User: The target is CDAN1-interacting nuclease 1 from Cercospora.

Target sequence: MDALPYSGIPAHKIKIIFQAACARRHRNPQIEDIIRTTGTDVDREVVSAILEGALRLLPPDRSEEGDSLRREKEAIRAAHANAAEHSFVQAIKECYQGGMRDESQQKKDIRQAIDNGVENIINLTPDIMFDTPAEFNGKQICWMEFKNTFGFRKNPFIHRKHIKQVKRYRDALGPGVIVYRLGYEQNLFQIEGVGCYRETDVLSAIGKGVSA

Starting nanobody, numbered sequentially along the chain: QVQLVESGGGLVQAGGSLRLSCAASGRTFSIYAMGWFRQAPGKEREFVAAISWGGGSTYYADSVKGRFTISRDNAKNTVYLQMNSLKPEDTAVYYCAASSRFNLLKFTEENIDYWGQGTQVTVSS

Predicted starting complex, target first:
């Protein structure tokens, strides 16, 4: 019996968590405080991502200690994000039988195209670009973009940035998908030619044979 | 299936101009790179020009750079080749082509998914 398909986390569950985080943002709230106050059954890592979104609304602590702590947190976050992205791209690369290019390979292709006189180069490099459209979940896709976070509509500044990015990719590179490591808000967006998936569902589908 | 139908060929004097059109029927025009090849009598078919999915990137054979311009109108499912300063050496059957390959440097005969039937261009001296 197959597991129930993932369709995202309902907006009302996210709203409760986000509001609780925003209300407490000046008091150094912890994930445990948010879980206790809301009674949420949402996964701990997702609660953490929503809390991070709410904390992004604070002005930065400009003290020397605040700067040092912020830099340390950002470095750890970046290292985890880079590792998660690399792991995802490697998993696709190892399983996918057709041709695909990671970001480094795409940059090499762009340099070669410039050197050979291709005009008006499209200088956009999603995490994965397929050599020819790939079949994924009954649709043709040309690219995948991975995000090491939880996708939700109210994520300050971040959601709008993601929407702008995938629309640019869709317009320039064709249909594709955005992949959130931690999942996403139910009905996060409706963009023709762009799908939204949780990482674990994408990796499961590859285990069943994503091919050209 | 995608069907490609060329038009606009004909007889023209050297130095003249012609505009070729290629109408695509079928679904998925917008995810194909489009382009043109030509074949003169007794010669192998050769690449002329290609244009990317969104119409942003173009690539030309050296023999036609500066004289030919490729463009596309995705709303009309049509690709165009504007040929200026025509020479007798441009005389050939011109074929519209579509490739699902993203990379325009890979717009080569072995990577073409669909071909048109061809349209004759004759440039008289």
């Amino acid at each position: 019996m197959d597991a129930l398909p993932y369709s995202g986390i309902p907006a009302h569950k996210i709203k409760i968590i986000f509001q609780a985080a925003c209300a407490r943002r000046h008091r150094n709230p912890q994930i445990e405080d948010i879980i206790r106050t809301t009674g949420t059954d949402v996964d701990r890592e997702v609660v953490s991502a929503i809390l991070e979104g709410a904390l992004r609304l604070l002005p930065p602590d400009r003290s020397e200690e605040g700067d040092s702590l912020r830099r340390e947190k950002e470095a750890i976050r970046a290292a985890h994000a880079n590792a998660a992205e690399h792991s995802f791209v490697q998993a696709i690369k190892e399983c996918y039988q057709g041709g695909m290019r990671d970001e480094s390979q795409q940059k090499k292709d762009i340099r070669q195209a410039i050197d050979n006189g291709v005009e008006n180069i499209i200088n956009l490099t999603p995490d994965i670009m397929f050599d020819t459209p790939a079949e994924f979940n009954g649709k043709q896709i040309c690219w995948m973009e991975f995000k090491n976070t939880f996708g939700f509509r109210k994520n300050p500044f971040i959601h709008r940035k993601h929407i702008k990015q995938v629309k640019r990719y869709r317009d320039a590179l064709g249909p594709g998908v955005i992949v959130y490591r931690l999942g996403y808000e139910q009905n996060l967006f409706q963009i023709e030619g762009v799908g939204c998936y949780r990482e674990t569902d994408v990796l499961s589908a590859i285990g069943k044979g994503v091919s050209a | 299936q995608v069907q490609l139908v060329e038009s606009g060929g004909g007889l023209v004097q050297a130095g003249g101009s012609l505009r070729l059109s290629c109408a695509a029927s079928g679904r998925t025009f917008s995810i194909y790179a489009m382009g043109w090849f030509r074949q003169a009598p007794g010669k192998e078919r050769e690449f002329v020009a290609a244009i990317s999915w969104g119409g942003g990137s173009t690539y030309y054979a050296d023999s036609v750079k500066g004289r030919f311009t490729i463009s596309r109108d995705n709303a009309k499912n049509t690709v165009y080749l504007q040929m200026n300063s025509l020479k007798p050496e441009d005389t050939a059957v011109y074929y519209c082509a579509a490739s699902s390959r993203f990379n325009l440097l890979k717009f080569t005969e072995e990577n073409i998914d669909y071909w048109g039937q061809g349209t004759q261009v004759t440039v008289s001296s």

Model: All structures and effects on binding here are a prediction model's presumably reasonable guesses, not measurements.

User: The first round is L105P, in the binder's CDR3. What happens?

Model: Leu105 rests against the target's Gln112, Asn116 and Val118. Proline is predicted to diminish binding sharply. No reliable pose emerges, probably because proline shortens the greasy side chain and constrains the loop.

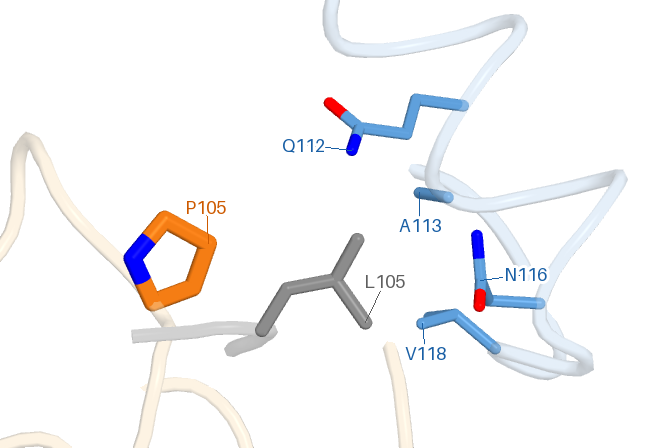
L105P overlaid on the parent's pose near target Gln112, Asn116 and Val118, with the old side chain gray, the new one orange and target residues blue. Only one of the repeated predictions is pictured each time, with dashes for its possible hydrogen bonds; the text follows the consensus of the predictions, so the two can differ.

User: What about F102T, also in CDR3?

Model: Phe102 contacts the target's Met129 and Leu173 and makes a backbone-to-backbone hydrogen bond with Asp131. Computed binding is about unchanged, so the parent stays. Threonine keeps that bond and Met129, and adds hydrogen bonds to the target's Arg101 and the backbone of Phe130 and Asp131. These may offset losing Leu173 and the contact between binder Tyr59 and target Gly117.

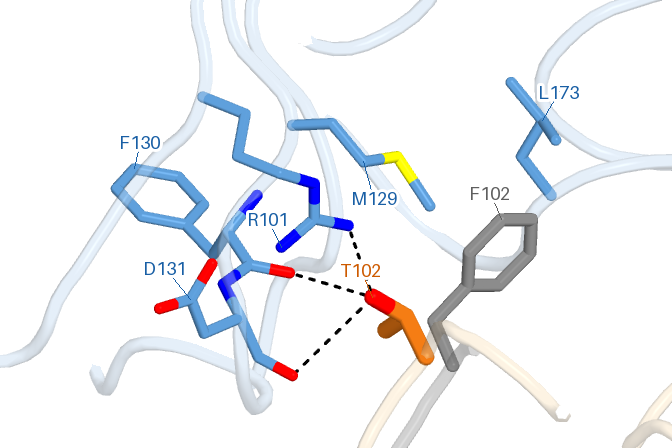
F102T beside target Arg101, Met129, Phe130, Asp131 and Leu173.

User: And S57F, in CDR2?

Model: Ser57 hydrogen-bonds to the target backbone at Asn120 and Ile122. The predicted effect is negative, and the binder's placement becomes uncertain. Phenylalanine has no hydroxyl for those bonds and may be too bulky.

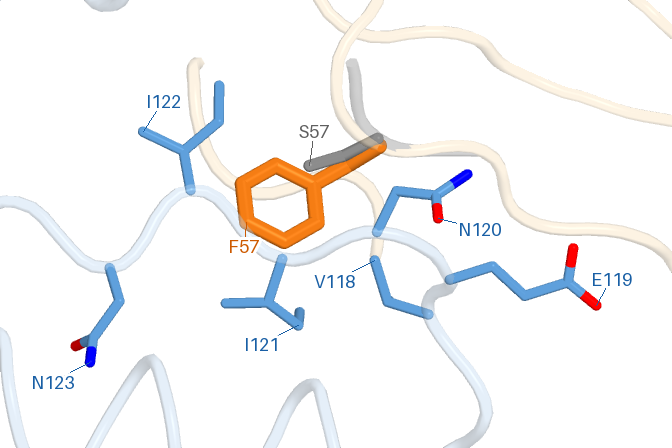
S57F overlaid on the parent's pose near target Asn120 and Ile122.

User: How does L105R fare?

Model: This again replaces the leucine against target Gln112, Asn116 and Val118. Computed binding goes down steeply, with no dependable pose. A long, charged side chain seems a poor substitute for compact hydrophobic packing.

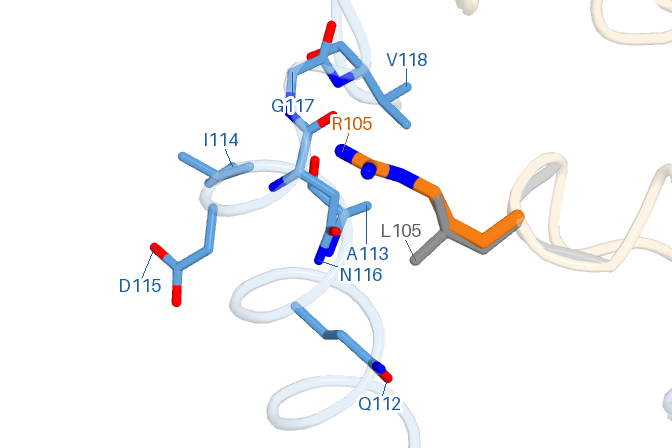
L105R overlaid on the parent's pose near target Gln112, Asn116 and Val118.

User: What does Y59D do?

Model: Tyr59, in CDR2, lies against the target's Gly117 and Val118. The predicted effect is strongly negative, and the model cannot settle on a complex. Aspartate likely puts a charge where the ring covered a nonpolar surface.

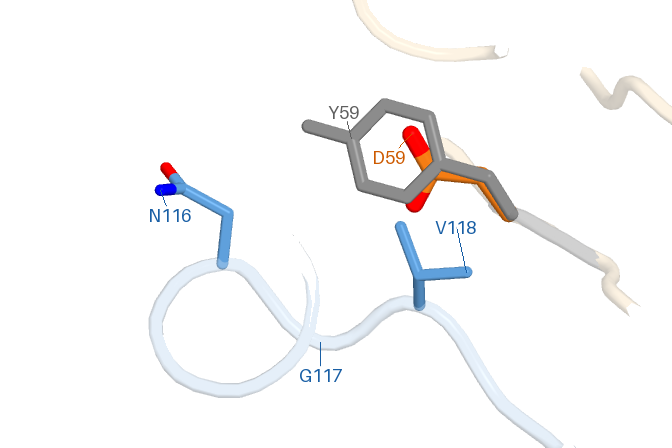
Y59D overlaid on the parent's pose near target Gly117 and Val118.

User: Suppose G56T and R101T come together?

Model: The binder's Gly56 hydrogen-bonds through its backbone to target Asn120, and its Arg101 leans on Thr132. The predicted effect is neutral, and neither edit is kept. Thr56 retains the bond and reaches Ile122, Thr101 only grazes Asp131 and Thr132, and binder Leu104 gains contact with Val118. Gains and losses may cancel.

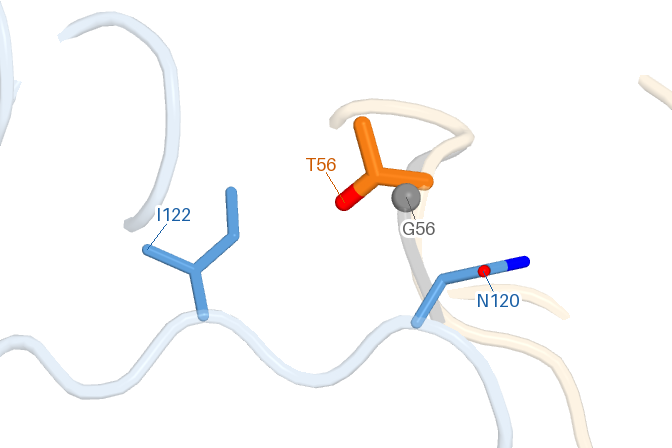
G56T beside target Asn120 and Ile122.

User: What about W53D?

Model: Trp53, in CDR2, covers the target's Leu173 and Gly174. Aspartate is predicted to diminish binding greatly, leaving no trustworthy pose. It removes a broad nonpolar surface and may also be repelled by the target's nearby Asp171.

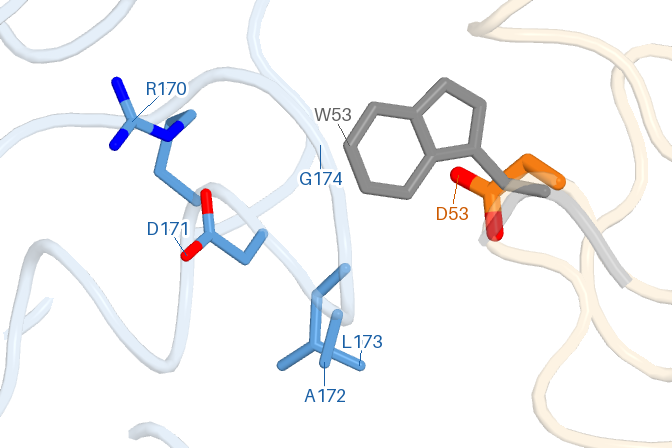
W53D overlaid on the parent's pose near target Asp171, Leu173 and Gly174.

User: And G55N, in the same loop?

Model: Gly55 has no consistent contact with the target. Asparagine is predicted to boost binding, so this design becomes the parent. Asn55 meets target Ala172, and binder Ile31 picks up Gln140. The side chain plausibly fills space that glycine left empty.

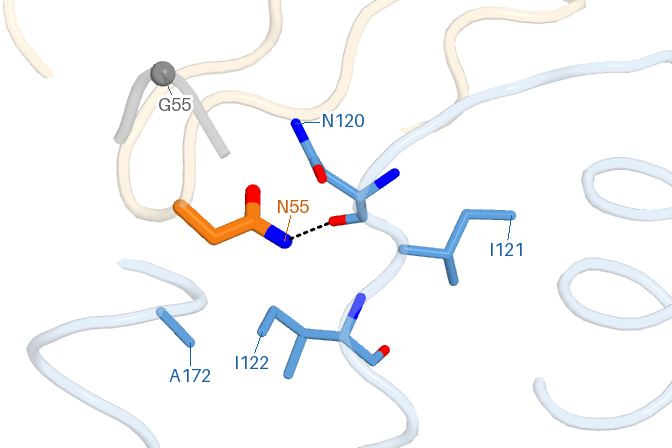
G55N near target Ile122 and Ala172, with the old binder overlaid on the new pose.

User: What comes of Y59W with L104F?

Model: Tyr59 sits on target Gly117 and Val118, while CDR3's Leu104 only brushes Val118. Computed binding goes down heavily, without a credible pose. Larger rings may crowd Val118, but neither edit can be singled out.

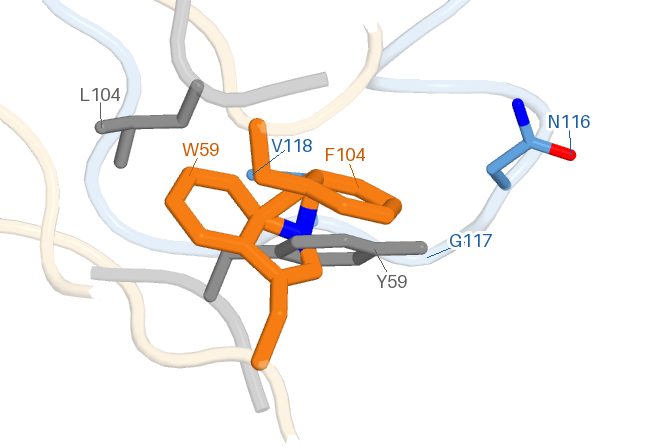
Y59W and L104F near target Asn116, Gly117 and Val118.

User: How about S100N, in CDR3?

Model: Ser100 touches the target's Thr132. The predicted effect is negative. Asparagine keeps Thr132 and adds Pro133, so the contacts do not explain the decline.

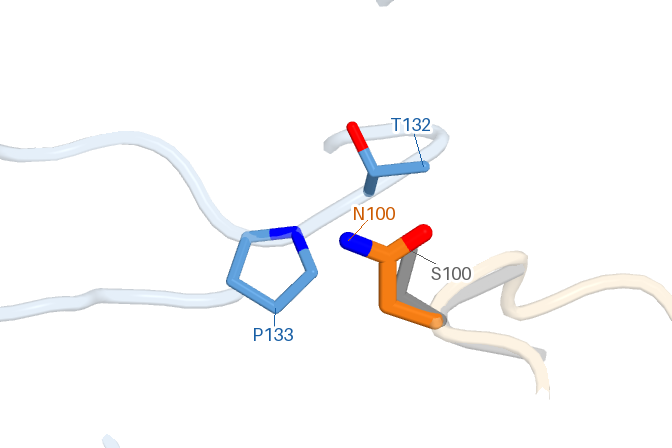
S100N beside target Thr132 and Pro133.

User: And T58S with L104R?

Model: CDR2's Thr58 pairs backbone to backbone with target Glu119, and Leu104 skims Val118. Together the edits are predicted to diminish binding severely, and no firm pose results. Serine could keep a backbone bond, so arginine near a nonpolar patch is the likelier cause, though it is not tested alone.

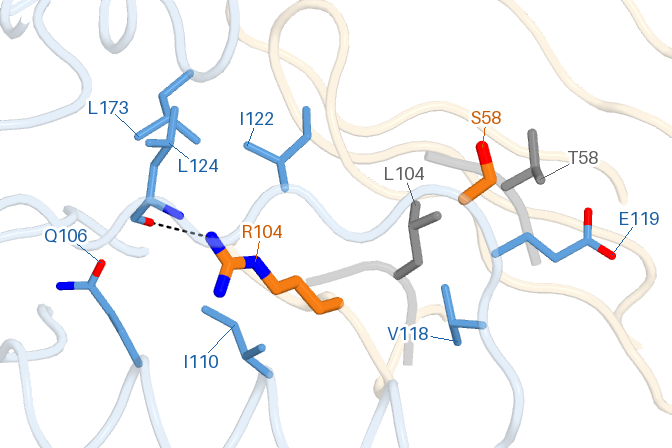
T58S and L104R near target Val118, Glu119 and Ile122.

User: What does L105G do?

Model: It removes the side chain touching target Gln112, Asn116 and Val118. Computed binding goes down sharply, and the pose is unresolved. With proline and arginine faring similarly, leucine's size and hydrophobicity both appear to matter.

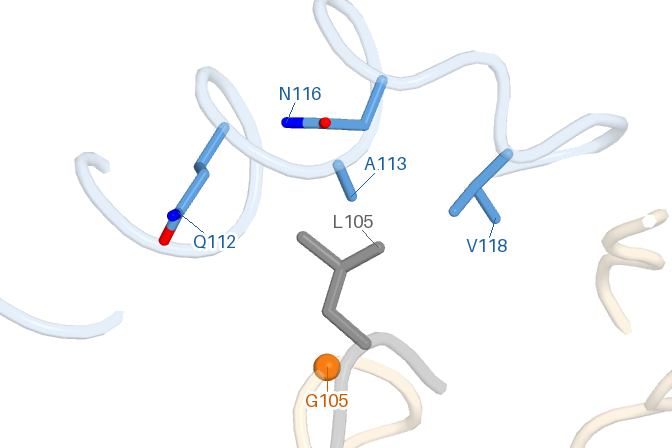
L105G overlaid on the parent's pose near target Gln112, Asn116 and Val118.

User: And F102G?

Model: Phe102 lies against target Met129 and Leu173, with its backbone bonded to Asp131. The predicted effect is strongly negative, with no convincing placement. Since threonine is tolerated, the position seems to need a side chain that reaches Met129 and steadies the loop, though not necessarily a ring.

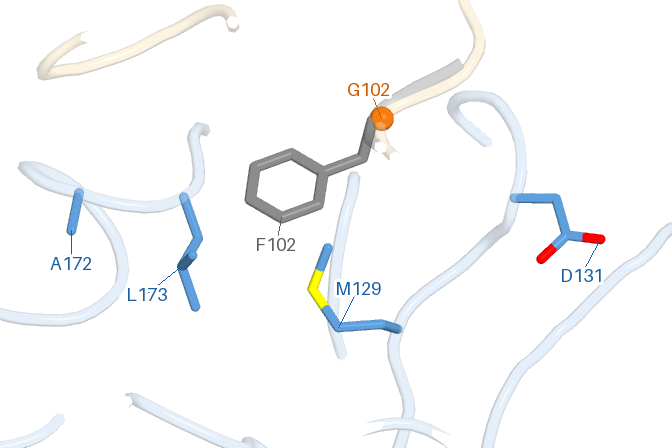
F102G near target Met129, Asp131 and Leu173.

User: What happens with W53F and N55K?

Model: In this parent, Trp53 touches target Leu173 and hydrogen-bonds to its backbone, while Asn55 meets Ala172. The pair is predicted to diminish binding greatly. Phe53 contacts Leu173 and Gly174 but lacks that bond, Lys55 finds no stable partner, and binder Tyr59 loses Gly117. Either edit could be responsible.

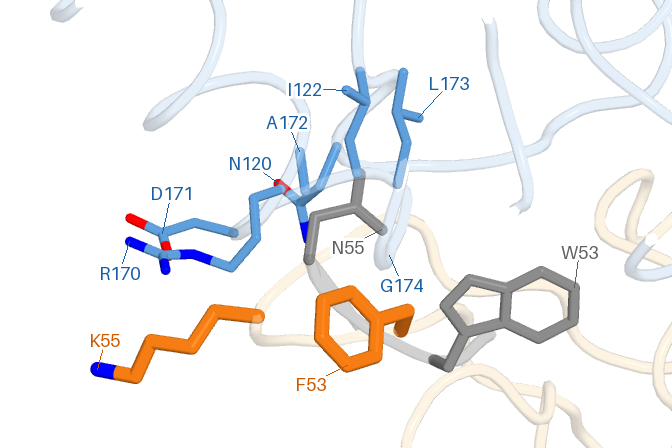
W53F and N55K near target Ala172, Leu173 and Gly174.

User: What about N103G, in CDR3?

Model: Asn103 makes no lasting target contact. Computed binding goes down steeply, and the complex becomes uncertain. Lost contacts cannot explain this, but glycine may loosen the loop that positions the binder's Phe102 and Leu105.

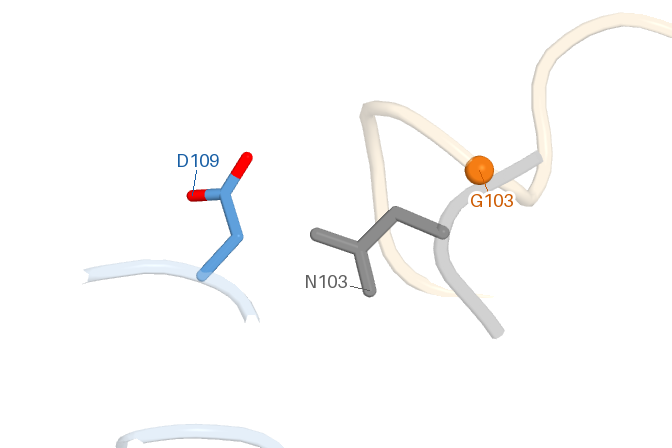
N103G overlaid on the parent's pose near target Asp109.

User: And G54I with T58K?

Model: Gly54 only skirts the target's Asp171 and Ala172, and Thr58 has its backbone bond to Glu119. Computed binding goes up, and both edits join the parent. Ile54 settles against Leu173 and Gly174, while Lys58 keeps the bond. CDR1 also rearranges its contacts: Ile31 leaves target Pro133, Gln140 and Pro175, while Phe29 gains Gln140 and Tyr32 gains Pro133 and Cys142. New hydrophobic packing may help, as may lysine's charge near Glu119, but the credit cannot be divided.

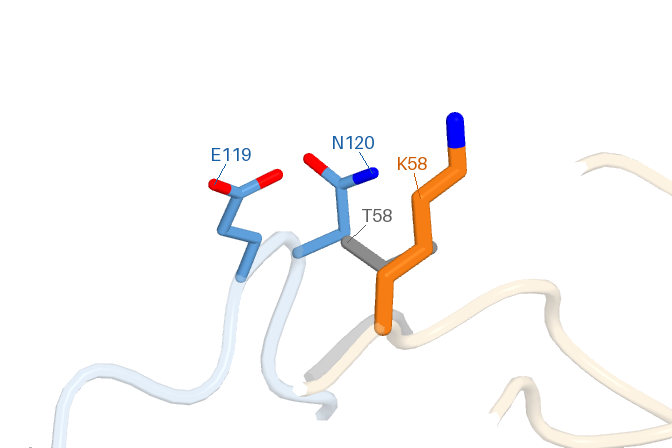
T58K beside target Glu119 and Asn120.

User: How does R101Y fare?

Model: The binder's Arg101 now makes only glancing contact with target Asp131 and Thr132. The predicted effect is positive, and the edit is kept. Tyrosine lies against both, and its flat ring probably covers this loop better than flexible arginine or short threonine.

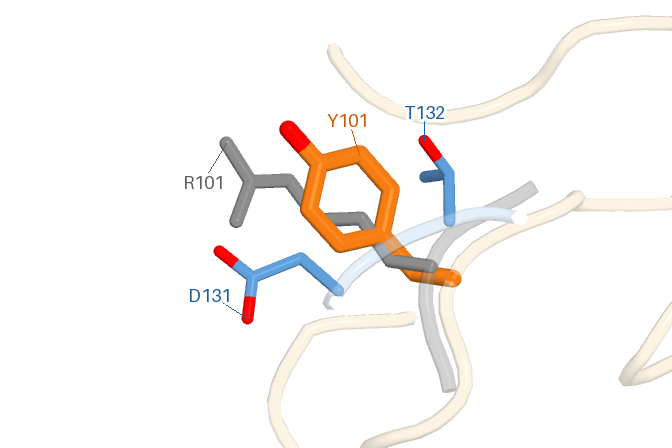
R101Y beside target Asp131 and Thr132.

User: Which design is best overall?

Model: The one carrying G54I, G55N, T58K and R101Y. Its predicted binding is far better than the starting nanobody's, and its interface is modelled with confidence.

Final sequence: QVQLVESGGGLVQAGGSLRLSCAASGRTFSIYAMGWFRQAPGKEREFVAAISWINGSKYYADSVKGRFTISRDNAKNTVYLQMNSLKPEDTAVYYCAASSYFNLLKFTEENIDYWGQGTQVTVSS

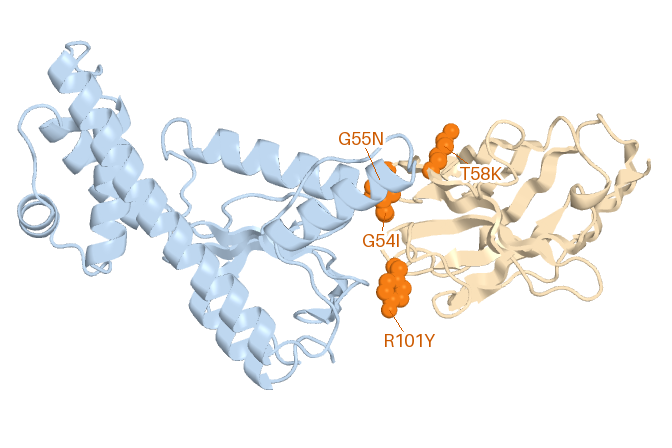
The final complex, with the target pale blue, the binder pale orange and the changed side chains as orange spheres.

User: What does this target want from a binder?

Model: In CDR3, the predictions favor leucine at 105 against target Gln112, Asn116 and Val118. Position 102 should reach Met129 and keep its backbone bond to Asp131, as phenylalanine and threonine do. Tyrosine at 101 and a small serine at 100 suit the loop around Thr132.

In CDR2, they favor serine at 57 bonding to the Asn120 backbone, backbone pairing between 58 and Glu119, and tyrosine at 59 over Val118. Hydrophobic Ile54 covers Ala172 and Leu173, while Asn55 touches Ile122 and hydrogen-bonds to the Ala172 backbone. From CDR1, the aromatic Phe29 meets Gln140, and Tyr32 spans Met129, Pro133 and Cys142 and bonds to the Leu173 backbone.

The predictions disfavor glycine at 102, 103 or 105, proline or arginine at 105, phenylalanine at 57, asparagine at 100, and aspartate at 53 or 59, although Trp53 has no steady contact in the final model. Tryptophan at 59, phenylalanine at 53, lysine at 55, serine at 58 and phenylalanine or arginine at 104 also warrant caution, with less certainty because each appears only in a paired edit.